# A nanobody on the helix and strands of YbeY

## The target surface

The surface we are covering has a helix on one side, a set of strands on the other, and a loop alongside. It belongs to the endoribonuclease YbeY from Candidatus Uhrbacteria, and our binder is a nanobody. Every structure and outcome here is computed, with no experiment behind it.

Here is the target: MIVFEVNFGTLKGGQRVPRRRIAAVFGATSRILKLSGRRSVSVAFVNTPAMRQLNEAYHGERGVTDVLAFPSDALSGRDGYLGEIVLHYSRAKQQAQARGVSVRRELDLLLVHGLLHLLGYDHDTDTKRARMFRLQDRILNL

And here is the starting nanobody: QVQLVESGGGLVQPGRSLRLSCAASGYTESIFYMAWYRQAPGKQRELVASILRAGITNYADSVKGRFTISRDNGKNTVYLQMNSLKPEDTAVYYCNVNLQDYWGQGTQVTVSS

Folding the sequences together gives this model.
Amino acid sequence: MIVFEVNFGTLKGGQRVPRRRIAAVFGATSRILKLSGRRSVSVAFVNTPAMRQLNEAYHGERGVTDVLAFPSDALSGRDGYLGEIVLHYSRAKQQAQARGVSVRRELDLLLVHGLLHLLGYDHDTDTKRARMFRLQDRILNL
Amino acid sequence: QVQLVESGGGLVQPGRSLRLSCAASGYTESIFYMAWYRQAPGKQRELVASILRAGITNYADSVKGRFTISRDNGKNTVYLQMNSLKPEDTAVYYCNVNLQDYWGQGTQVTVSS
């Protein structure tokens, strides 16, 4: 079971992903991976200056990106804290437009992608990348 | 009503240590990021150190090896242990939460003979 907190930052109205949708995406991930126990995740949406600063400070890259994942590297507290998923709405919207999908569909993908990174999946080889993307497709029923 | 309360500043001689703390209250949303900034007279506020809820830290080059940031997630409190203080560390120190443009009054650190 994956519980979460979400900070929408300056997002308003229809930009805010319904909490039920985030719960559905994380629930599907938990079911497909057969995760046991209680886990927790922090989800945050940040503006352009904040994403630029986080990306530079913690990944050494200039500019903005669509999603950052910050895994907890030590034994979690008593609630099994996995870490943070940080999203940039405007970048996700641009990517959705380029791919011909809704922004909500793109955010689902980014949420799953971030969560898999917190769970220890990566894509630093072609084999791992293909496996991770097939898993994302299964979770999102693609 | 969000509040940020910085404390622990003072006047110290070069080479001494200070420990700053900042309590964040009134937040109903998760605090994923806490940081210390400083502002010397006539200069812009600059990042000193930051820490994520997961415990991942980042430091300005000028303070690496001398300053240590830590946080108590249960108390929403961030700390800055400042060792081997230098005159150029003289500034008002501010904490920041979630990279928001909201600031407390800060705490003055003065390093002088």

Numbering runs sequentially along each chain, without an antibody scheme. The target's helix presents A50, Q53, L54, A57 and Y58, while its strands offer E5, N7, S42, A44, V46, F70, P71, E84 and V86. Replacements are always in the binder, and each trial is compared with the incumbent, the best design so far.

## CDR2 and its neighbours

Trial 1 is R53V. This CDR2 arginine forms a salt bridge with target E5, hydrogen-bonds to S42 and rests on Y81. With R53V, the binder is predicted to grip far worse. Valine keeps Y81 and bonds to target E84 through its backbone, but loses both polar side-chain links, which probably matter in this starting arrangement.

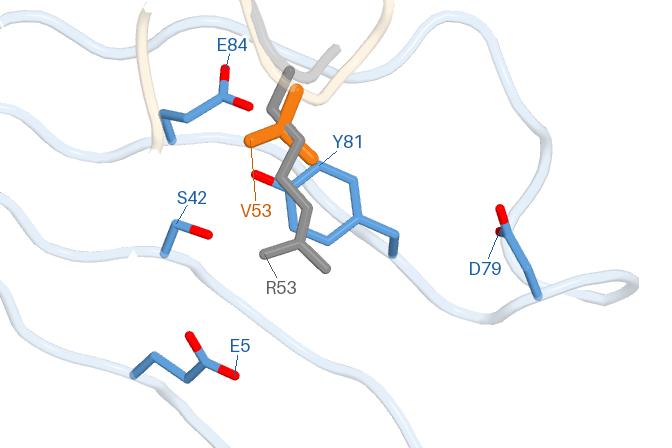
R53V near target E5, S42, Y81 and E84, with the old side chain gray, the new one orange and target residues blue. The close-ups each come from a single predicted structure, whose polar contacts are dashed; the discussion ignores those that don't recur across predictions.

Trial 2 is L52F/N98R. L52 lies against target Y58 and F70, while N98, in CDR3, only grazes N7. The variant is expected to associate much less readily than the incumbent. Phenylalanine adds target L54 and arginine reaches Y81, but the nanobody sits differently, so these contacts may come at the expense of the original fit.

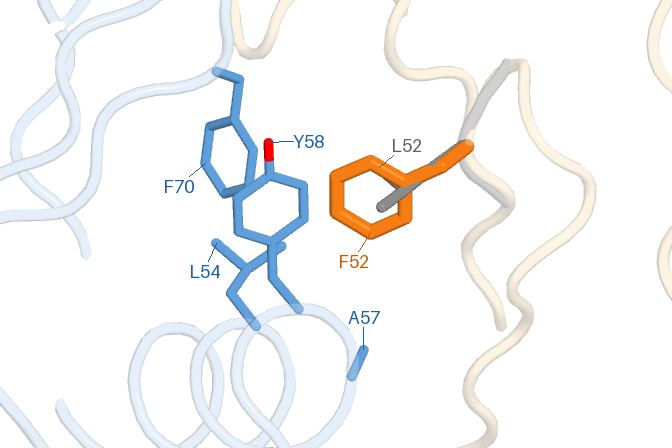
L52F among target L54, A57, Y58 and F70, with the old binder laid onto the new pose.

Trial 3 is A54K/T57V. A54 touches target S72 and bonds through its backbone to E84; T57 just brushes Y58. Against the incumbent, the variant is at a large predicted disadvantage. No reliable pose emerges, so we can only suspect that lysine is too long for the alanine's place.

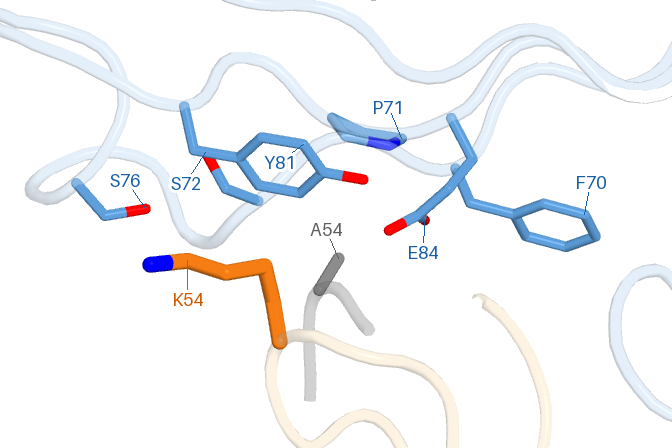
A54K with target F70, P71, S72 and E84.

Trial 4 is S30D/S50Q. S30, in CDR1, sits against target E5, and S50 hydrogen-bonds to Y58. Introduce this pair and you get a decline in predicted binding. Aspartate bonds to target N7 and S42 but puts a negative charge beside E5, and binder R53 loses its bond to S42. Glutamine bonds to target Q53 and merely rests on Y58. Charge repulsion and the lost bonds are both plausible causes.

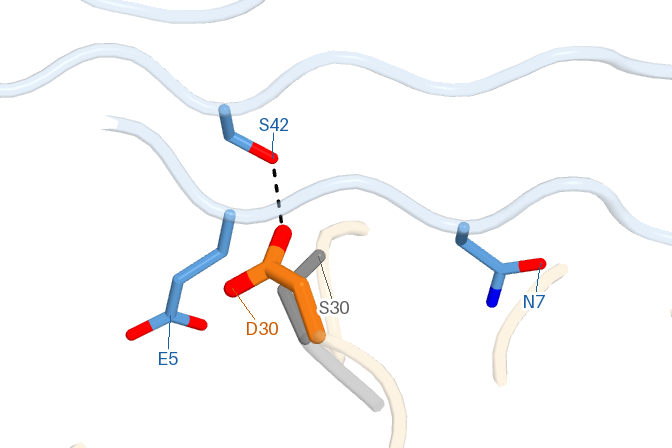
S30D beside target E5, N7 and S42.

## Around target Y58 and F70

Trial 5 is I56R/Q100E. I56 leans on target Y58 and F70, and Q100 has no steady partner. For modelled binding, the pair is beneficial, and both replacements enter the incumbent. Arginine keeps only Y58, and glutamate hardly reaches target N7, so the contacts do not explain the gain.

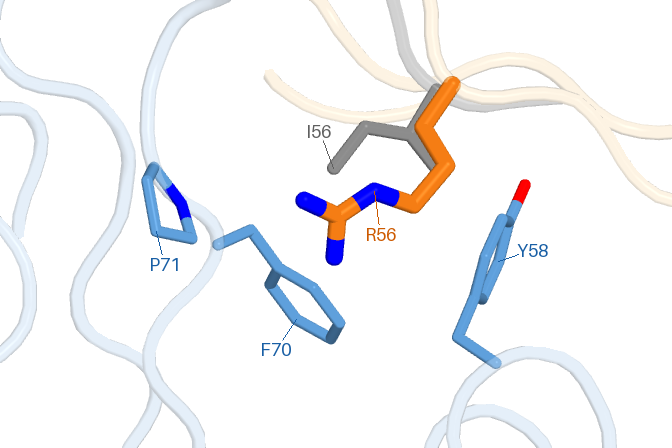
I56R near target Y58, F70 and P71.

Trial 6 is L52W/N58I. L52 meets target Y58 and F70, and binder N58 lies on target A57 and Y58. In this variant, the predicted hold is far weaker. Isoleucine keeps the asparagine's partners, while tryptophan spreads across target L54, F70, E84 and V86 and bonds to Y58. Meanwhile, binder S30, F32 and Y33 each lose a contact, suggesting that the big ring displaces CDR1.

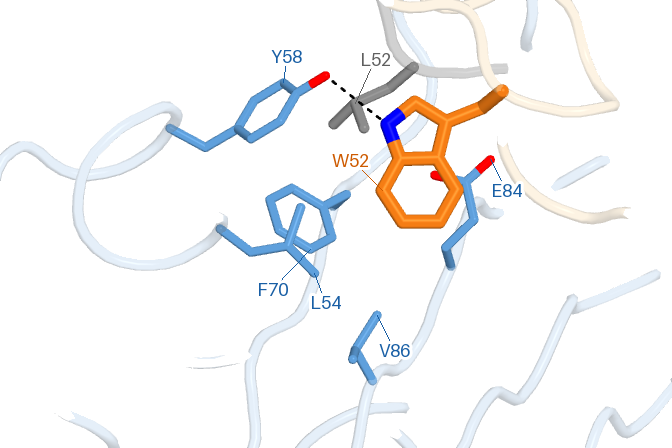
L52W among target L54, Y58, F70, E84 and V86.

Trial 7 is Y33F/L52G. Y33 bonds to target Q53 and rests on L54, and L52 still covers Y58 and F70. With these replacements, the computed grip is much worse. Phenylalanine touches target L54 and F70 but has no hydroxyl for Q53. Glycine gives up the leucine's packing, and backbone bonds from binder S50 and I51 to target Y58 disappear. Either replacement could be costly.

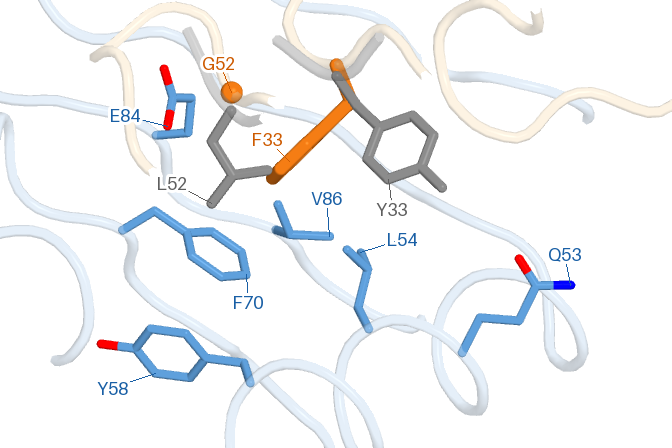
Y33F/L52G with target Q53, L54, Y58 and F70.

## Across the strands and toward the loop

Trial 8 is F32W alone. In the incumbent, this CDR1 phenylalanine lies on target A44 and V86. The variant is predicted to associate more readily, and it becomes the incumbent. Tryptophan keeps both partners and adds V46, L54 and E84, so it probably fills a broad, mostly nonpolar patch between strands and helix more completely. CDR2 adjusts too: binder A54 gains backbone bonds to target D73 and S76, while R53 lets go of S42.

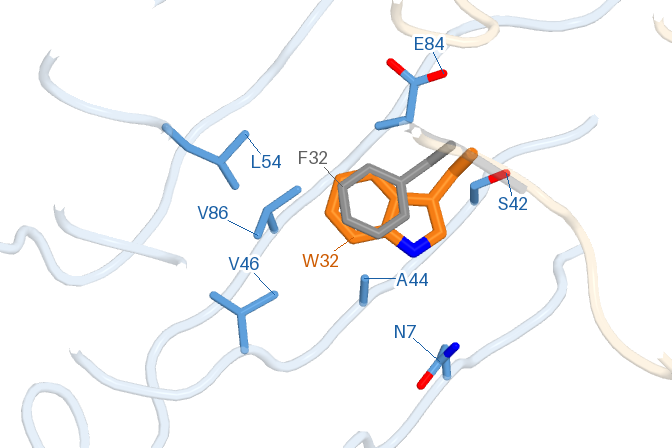
F32W with target A44, V46, L54, E84 and V86.

Trial 9 is S50F/R53V. S50 bonds to target Y58, while R53 now just rests on Y81 and bonds to E84 through its backbone. In the predicted comparison, the advantage goes to the incumbent. Valine preserves both of those arginine contacts. Phenylalanine trades the Y58 bonds for contact with target L54, and binder L52 loses Y58 too, making position 50 the likelier culprit.

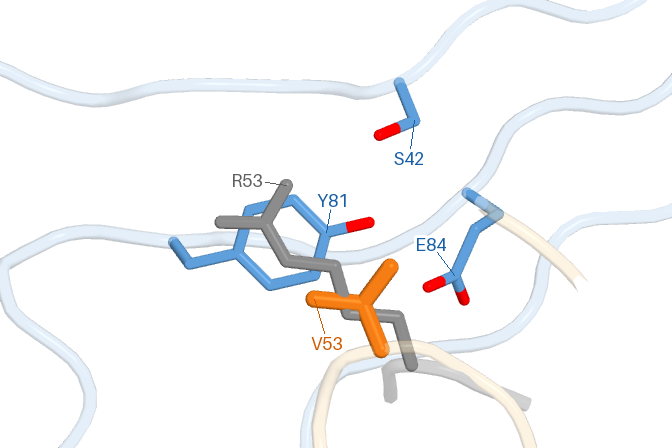
R53V near target S42, Y81 and E84.

Trial 10 is R53S/T57L. R53 has the same links to target Y81 and E84, and T57 only skims Y58. Introduce these and you get essentially no shift in predicted binding, so the incumbent stays. Both new residues reproduce the old contacts. Compare trial 1: the arginine seems dispensable once it no longer bonds to target E5 and S42.

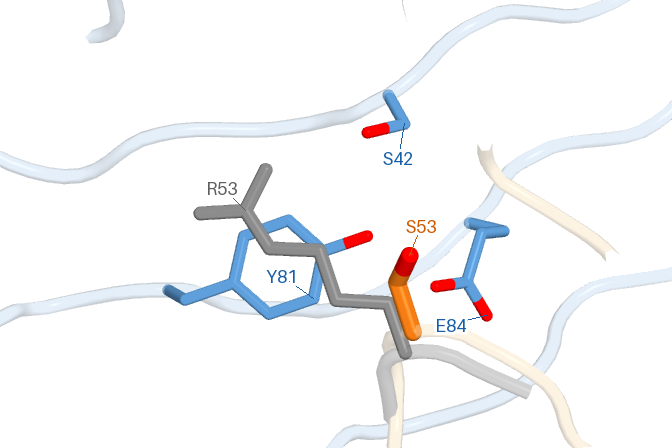
R53S near target S42, Y81 and E84.

Trial 11 is W32F/A54N. W32 spans the patch from target A44 to L54, while A54 touches F70 and makes backbone bonds to D73, S76 and E84. For computed binding, the pair is very harmful. Phenylalanine gives up target A44 and V46, and asparagine bonds only to the backbone of P71. Trial 8 suggests that the smaller ring costs something, and the lost backbone bonds probably add to it.

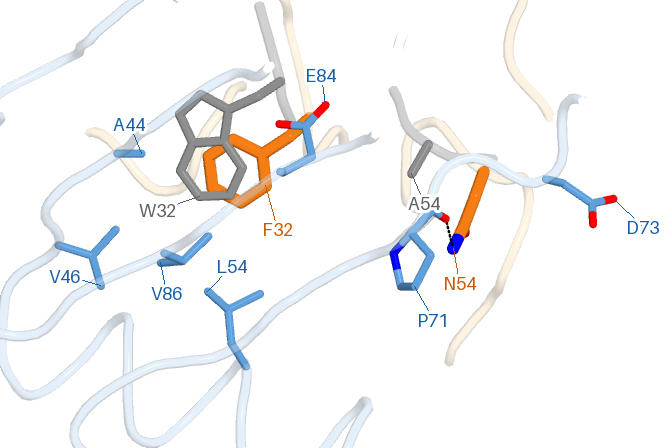
W32F/A54N with target A44, V46, L54, P71 and D73.

## The helix and loop contacts of CDR1 and CDR2

Trial 12 is S50V/G55A. S50 bonds to target Y58, and G55 lies at the fringe of D73 and S76. In this variant, the modelled hold is weaker. Alanine remains at the fringe, though binder A54 loses its bond to D73. Valine touches Y58 without bonding to it, which again points toward the serine's hydrogen bonds.

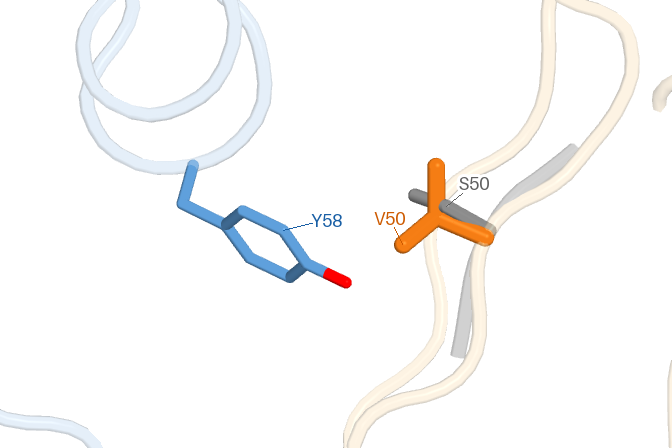
S50V beside target Y58.

Trial 13 is L52K/E100D. L52 sits on target Y58 and F70, and E100 by now hydrogen-bonds to N7. With L52K/E100D, the binder is expected to grip far worse. There is no trustworthy pose to inspect. A charge may be unwelcome against those aromatic rings, though the shorter acid could also miss N7.

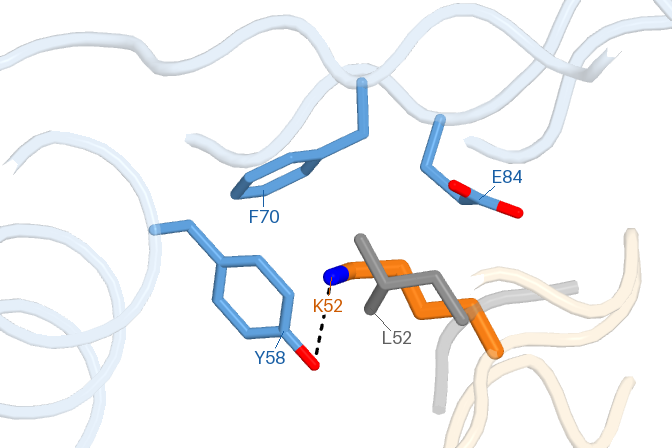
L52K with target Y58, F70 and E84.

Trial 14 is I51M/R56L. I51 hardly meets target Y58, whereas R56 lies against it and bonds to its backbone. The variant is predicted to associate about as readily as the incumbent, which we keep. Methionine stays peripheral, and leucine covers Y58 and F70. Extra packing may offset the lost bond, and a positive charge appears unnecessary here.

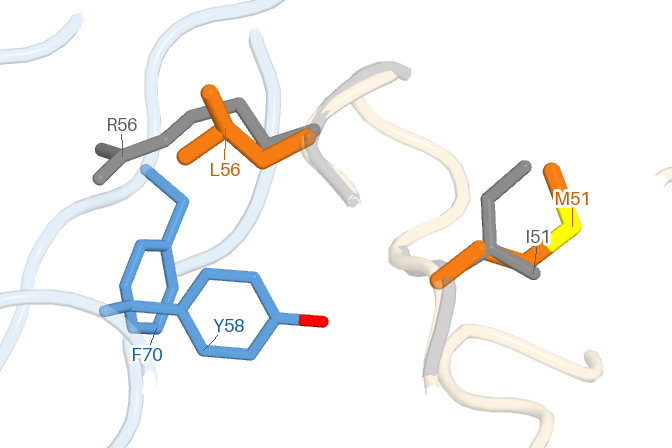
I51M/R56L near target Y58 and F70.

Trial 15 is G55S/T57M. G55 brushes target D73 and S76, and T57 brushes Y58. Against the incumbent, the prediction is a tie, so neither is kept. Both new side chains remain marginal, which probably explains the tolerance, although neighbouring binder A54 and R56 rearrange some contacts.

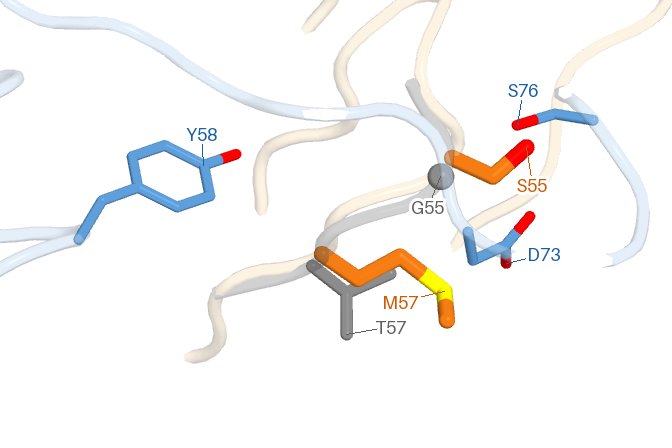
G55S/T57M near target Y58, D73 and S76.

Trial 16 is S30N/W32Y. S30 now hydrogen-bonds to target E5, and W32 covers A44, V46, L54, E84 and V86. Introduce the pair and predicted binding declines. Asparagine touches E5 without bonding, and tyrosine reaches only A44 and V46. Binder A54 also loses the bonds to target D73 and S76 that arrived with tryptophan. Both replacements may contribute.

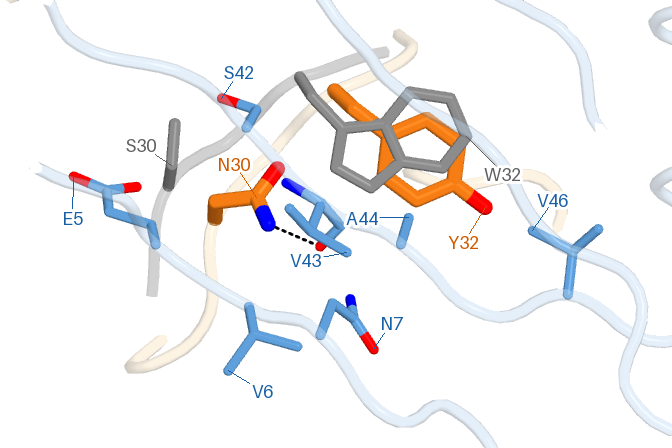
S30N/W32Y with target E5, N7, A44 and V46.

Trial 17 is S50K alone, replacing the serine that bonds to target Y58. For predicted binding, it is severely harmful. Lysine rests on Y58 and bonds to target Q53, while binder Y33 and L47 lose their contacts with Q53. Like glutamine, phenylalanine and valine before it, it fails to reproduce the serine's bonds, so this site seems to need a small polar side chain.

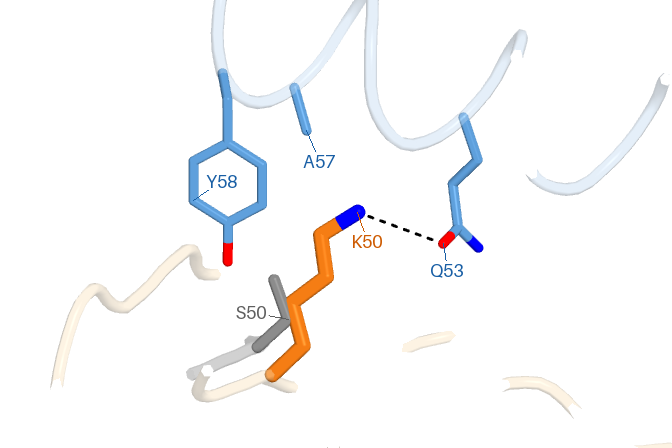
S50K beside target Q53, A57 and Y58.

Trial 18 is R56Y/N98L. R56 rests on target Y58 and bonds to its backbone, while N98 grazes N7. In this variant, the predicted hold is stronger, and both replacements are kept. Tyrosine lies against target Y58, F70 and P71 and bonds to the backbone of P71. Leucine stays marginal, so the ring is the likelier source of the gain, though it is not tested alone.

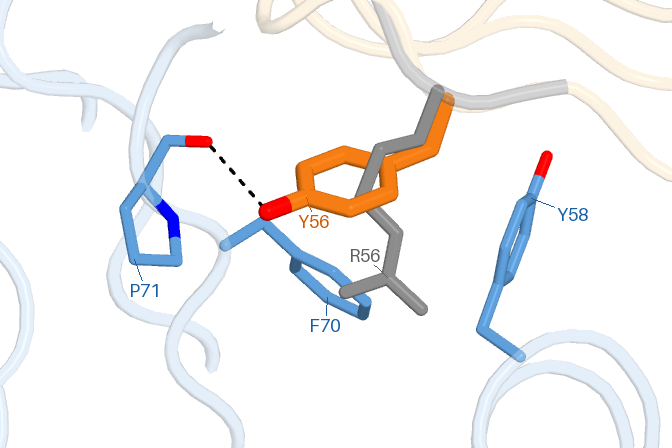
R56Y against target Y58, F70 and P71.

## What the interface asks for

The best design overall carries F32W/I56Y/N98L/Q100E. Its modelled interface is confident, and it is predicted to bind far better than the start.

Here is its sequence: QVQLVESGGGLVQPGRSLRLSCAASGYTESIWYMAWYRQAPGKQRELVASILRAGYTNYADSVKGRFTISRDNGKNTVYLQMNSLKPEDTAVYYCNVLLEDYWGQGTQVTVSS

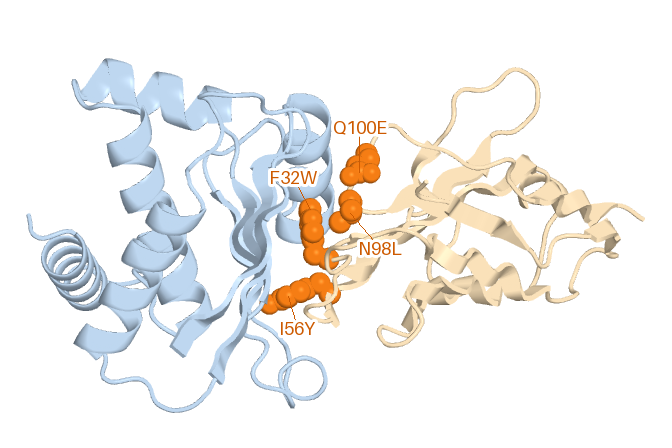
The final complex, with the target pale blue, the binder pale orange and side chains that differ from the start as orange spheres.

The predictions favor tryptophan at binder position 32, bridging the target's nonpolar strand residues and helix. Around target Y58 and F70, they favor a small hydrogen-bonding serine at 50, a mid-sized leucine at 52 and, less certainly, tyrosine at 56. Small residues appear to suit binder positions 30 and 54, with serine bonding to target E5 and alanine bringing its backbone to the loop. Binder Y33 and Y37 supply bonds to target Q53, and E29 bonds to N7.

Binder positions 51, 55 and 57 look tolerant, as does 53 once its side-chain bonds are gone. The predictions argue against enlarging 50 or 54, putting a ring, a charge or glycine at 52, and placing an acid beside target E5, although most of that evidence comes from paired replacements.